# Shaping a minibinder against a bacterial glycosyltransferase

The target is a glycosyltransferase from Gammaproteobacteria, or possibly one domain of it. Its site is largely helical, with hydrophobic side chains bordered by charged residues and a lysine-rich loop.

Target sequence: MKKILILCVSLKGSNERQEKIKQQHQSLQSVIHDIQIDFEFFEAIYGKKLPNEYLTFLNLSRQFAGLCDHELGPSELGCWLSHMIIWQRLAQGDYAAYDRIIIIEDDVIFQTEHIQQKLHSLLETNPAFAFLGGHSEPSRRRIRGYVSKDELYFNMTGPKDLYTATYAYSLTRETAQDFVNKQIKKLTYIDDWKYLLEGDISTPFYYCFEHDDEMQSHIASDRKTYMKKPNRFKKNFNKMKNDLISRVISLFIFKKIIRLAYFLQSAQTQK

The 80-residue starting binder: MLSRREIRREIREDSRDDIREKKKILRALLKTGNKLIEIAEDEVKSEDDPDKSKKIRKFIEDLRELIEEFEEVLEELDAL

All structures and binding changes here are computed predictions, not measurements. Each step makes substitutions in the baseline, the best binder so far.

## The binder's second and third helices

What should we expect from Leu36→Met? Binding is likely impaired. Methionine keeps target Tyr54 and Phe57 but trades Leu260 for Glu53, suggesting that branched leucine fits this hydrophobic patch better.

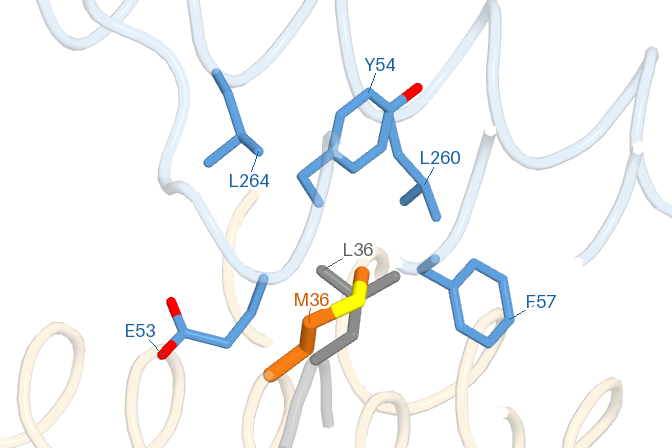
Leu36→Met near target Tyr54, Phe57 and Leu260, with the old side chain gray, the new orange and target residues blue. The close-ups each come from a single predicted structure, whose polar contacts are dashed; only those that persist from model to model count as bonds in the text.

What does Ile39→Leu/Asp62→Pro do to binding? It is predicted to impair it. Binder position 39 loses target Glu53, while position 62 loses Phe252 and its salt bridge to Lys256. Proline may also strain the helix, though either substitution could be responsible.

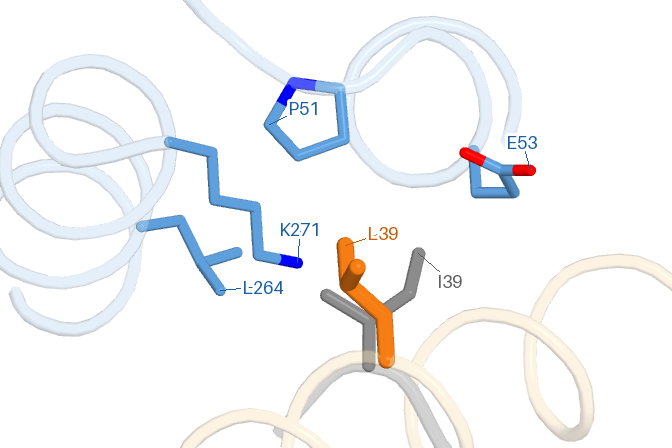
Ile39→Leu beside target Pro51 and Glu53.

Does Ala28→Val/Lys35→Phe at least match the baseline? No, its predicted binding falls far short. The original residues meet target Leu60 and Glu53, respectively, but the variant cannot be placed reliably. Crowding by valine and loss of lysine's favorable charge are both possible causes.

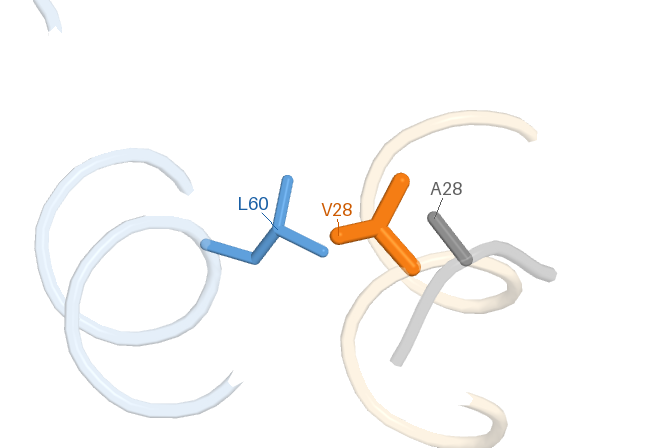
Ala28→Val near target Leu60, overlaid on the baseline's pose.

Does Leu26→Met/Leu29→Phe bind less well? Yes, far less well in the prediction. Both leucines touch target Phe64, and binder Leu29 also meets Phe57, Leu60 and Ser61. No dependable arrangement emerges for the variant, perhaps because phenylalanine overfills that space.

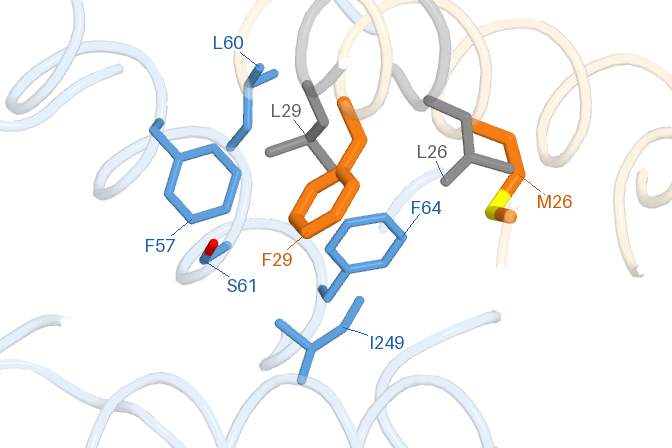
Leu26→Met/Leu29→Phe among target Phe57, Leu60, Ser61 and Phe64.

If built, would Gly33→Asn/Asp62→Ala beat the baseline? Probably not; it is expected to fall far short, and its placement is uncertain. Asparagine adds bulk where glycine grazes target Phe57, and alanine cannot keep the salt bridge to target Lys256. Either could matter.

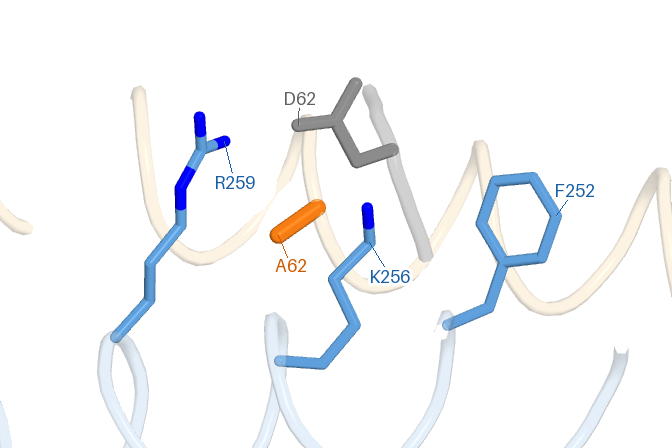
Asp62→Ala near target Phe252, Lys256 and Arg259.

## The charged borders

How should Lys55→Glu compare with the baseline? Binding is likely improved, and this substitution is carried forward. Both side chains rest against target Phe263, but a negative charge plausibly suits a target helix bearing Lys256 and Arg259. Elsewhere, binder Glu10 gains a hydrogen bond to the target's Asp243 backbone, and binder Lys22 gains one to Asn242.

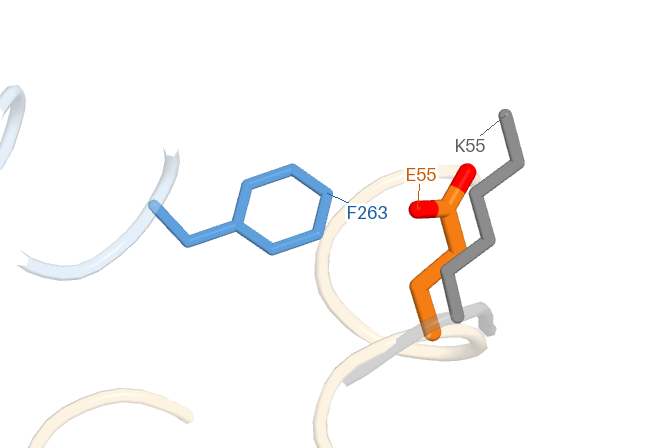
Lys55→Glu beside target Phe263.

How does Asp17→Leu/Lys22→Arg affect binding? It greatly impairs predicted binding, leaving no trustworthy pose. Leucine cannot retain aspartate's salt bridge to target Lys234, and bulkier arginine may not reproduce lysine's fit against target Phe64 and Asn242. This step does not separate those effects.

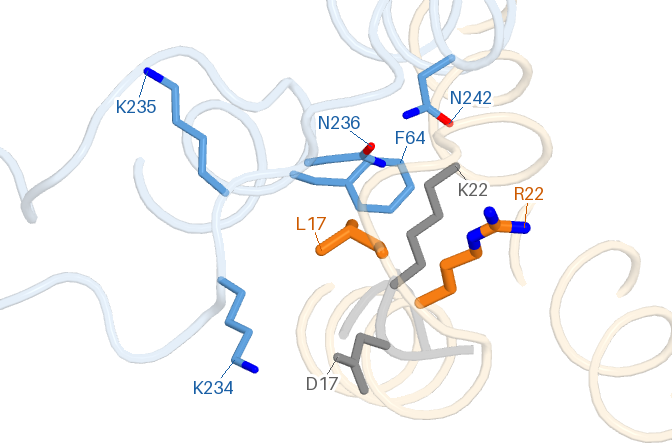
Asp17→Leu/Lys22→Arg overlaid on the baseline's pose, near target Phe64, Lys234 and Asn242.

## The middle of the interface

Does Ile11→Met/Leu29→Pro hold up against the baseline? No, it is predicted to fall far short, with its position on the target unresolved. Binder Ile11 only brushes target Ile245, whereas Leu29 sits against Phe57 and Leu60. A mid-helix proline is the likelier culprit, though it is not tested alone.

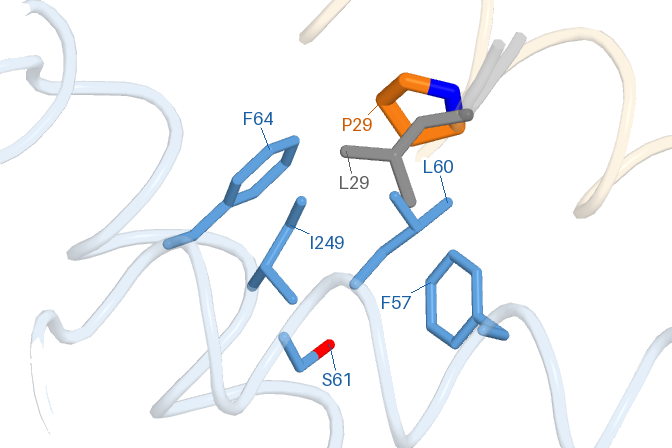
Leu29→Pro near target Phe57, Leu60 and Phe64.

Is Leu29→Ile/Leu63→Gln a weaker binder? Yes, it is computed to be much weaker. Isoleucine keeps target Phe57 and Leu60 and adds Ser61 and Phe64, but glutamine gives up leucine's packing against target Phe57 and Phe252. A polar group may be unwelcome between those rings. The hydrogen bonds gained earlier by binder Glu10 and Lys22 also disappear.

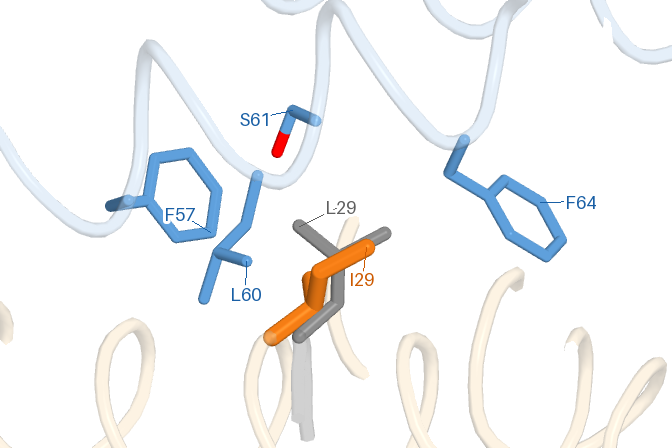
Leu29→Ile among target Phe57, Leu60, Ser61 and Phe64.

Would a binder made with Leu29→Ala outdo the baseline? Probably not; its modelled binding is far worse. Alanine hardly reaches target Phe57 and Leu60, the binder shifts, and its Leu2 leaves target Leu244, Ile245 and Val248. This lone substitution suggests that leucine's bulk at position 29 helps seat the whole binder.

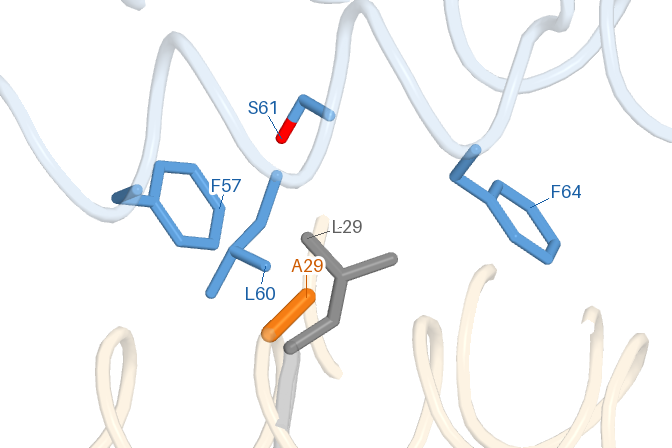
Leu29→Ala beside target Phe57 and Leu60.

What is the outlook for Ala28→Glu/Val73→Ala? Binding is likely impaired. Glutamate makes less contact with target Leu60 than alanine does, perhaps because charge suits that nonpolar neighbor poorly. Binder position 73 only skims target Ile245 either way, although nearby contacts from binder Leu2 and Glu10 are lost.

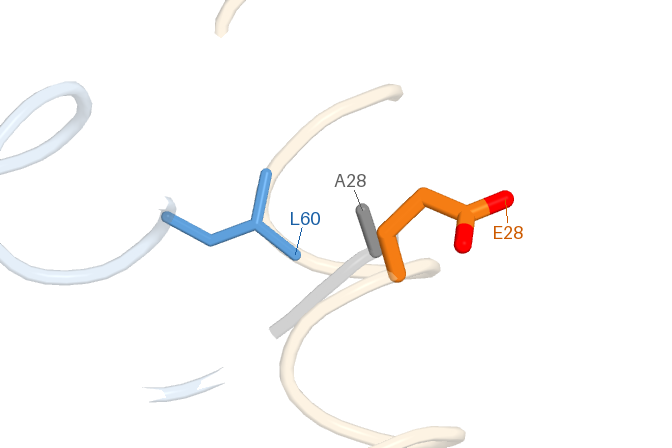
Ala28→Glu beside target Leu60.

What happens to binding with Asp18→Glu/Leu66→Phe? It is predicted to improve greatly, and both substitutions join the baseline. Aspartate only grazes target Asn236, whereas the longer glutamate forms a salt bridge with Lys241. Phenylalanine keeps leucine's contact with target Phe252 and extends to Phe57 and Ile249, while binder Phe70 moves from Phe57 to Ile245 and Val248. Charge pairing and fuller packing may both contribute.

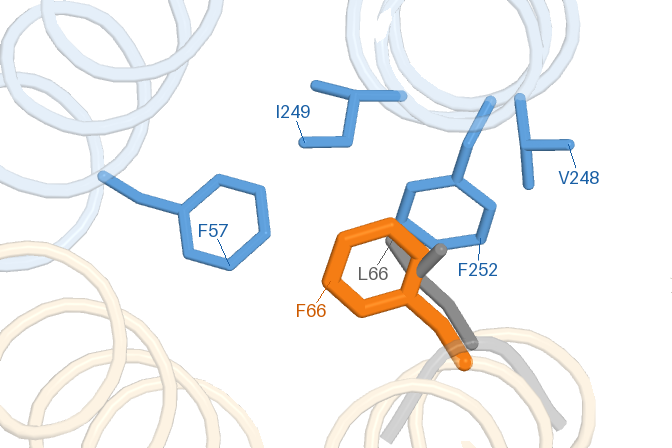
Leu66→Phe among target Phe57, Val248, Ile249 and Phe252.

## Along the binder's second helix

Is Glu43→Leu at least as good as this baseline? Yes, it roughly matches it in predicted binding. Contact moves from target Ala267 to Phe263, apparently an even trade, and the baseline keeps glutamate.

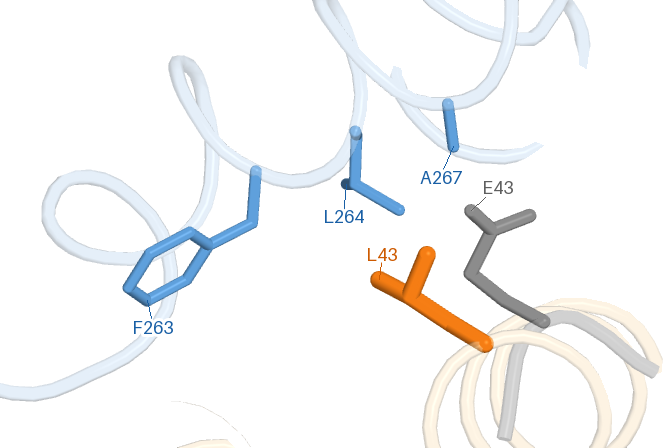
Glu43→Leu near target Phe263, Leu264 and Ala267.

Does Glu21→Asp/Glu69→Pro weaken binding? Yes, the expected loss is large. Binder Glu21 lies against target Lys234 and Phe237 and hydrogen-bonds to the Lys234 backbone, while the shorter aspartate finds no lasting partner. Proline removes only a glancing contact with target Val248 but may distort the third helix, where binder Phe66 and Phe70 both lose packing.

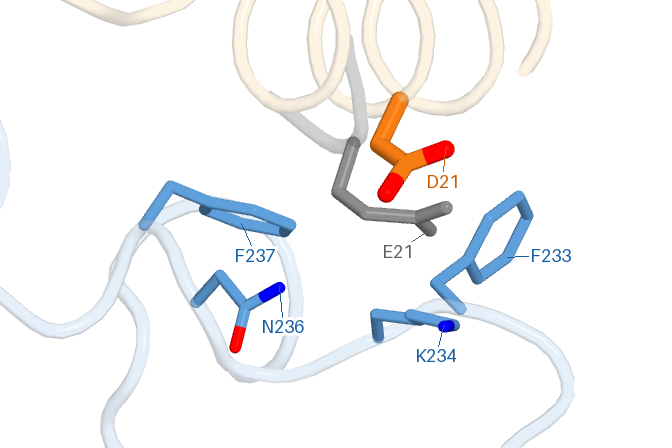
Glu21→Asp near target Phe233, Lys234 and Phe237.

If made, would Thr32→Phe surpass the baseline? Probably not; it is predicted to fall short. The ring keeps threonine's contacts with target Glu53, Thr56 and Phe57 and adds Leu60, while binder Ile25 loses target Phe237. These contacts do not clearly explain the decline.

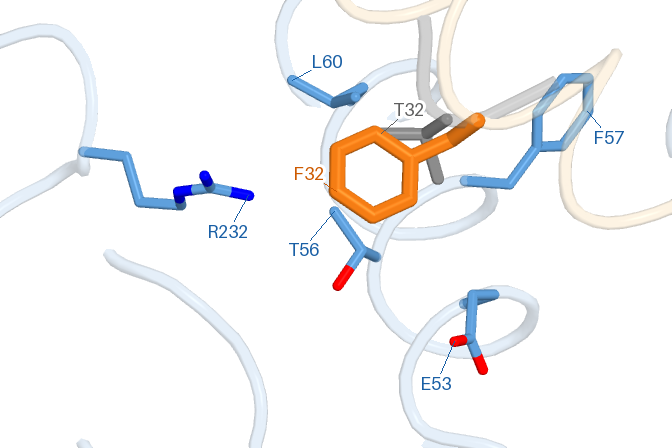
Thr32→Phe among target Glu53, Thr56, Phe57 and Leu60.

## The whole interface

The best design carries Asp18→Glu/Lys55→Glu/Leu66→Phe. Its interface is confidently modelled, and it is predicted to bind far better than the start.

Final sequence: MLSRREIRREIREDSRDEIREKKKILRALLKTGNKLIEIAEDEVKSEDDPDKSKEIRKFIEDLREFIEEFEEVLEELDAL

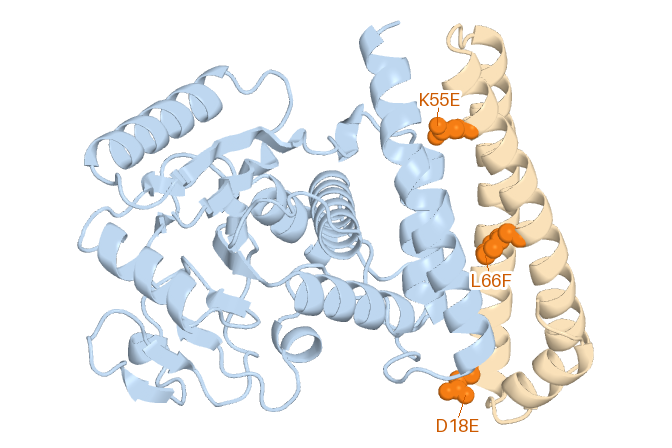
The final complex, with the target pale blue, the binder pale orange and the substituted side chains as orange spheres.

The predictions favor a binder that covers target Phe57, Leu60, Ile249 and Phe252 with well-fitted hydrophobic side chains: leucines at positions 29, 36 and 63, and phenylalanines at 66 and 70. Single substitutions support Leu29 and Leu36 most directly. Beside them, compact Ala28 and Thr32 appear to suit the space.

Around this core, they favor acidic binder residues facing the target's positive charges: Glu18 with Lys241, Glu55 with Arg259 and Asp62 with Lys256, all salt bridges in the final model. Binder Glu10, Glu21 and Lys22 add hydrogen bonds in and beside the target's loop.

They disfavor shrinking binder Leu29 to alanine or putting a bulky ring at position 32. With less certainty, because those substitutions come in pairs, they also argue against helical prolines, a polar residue at 63, and removing or shortening the acidic side chains that reach the target's lysines.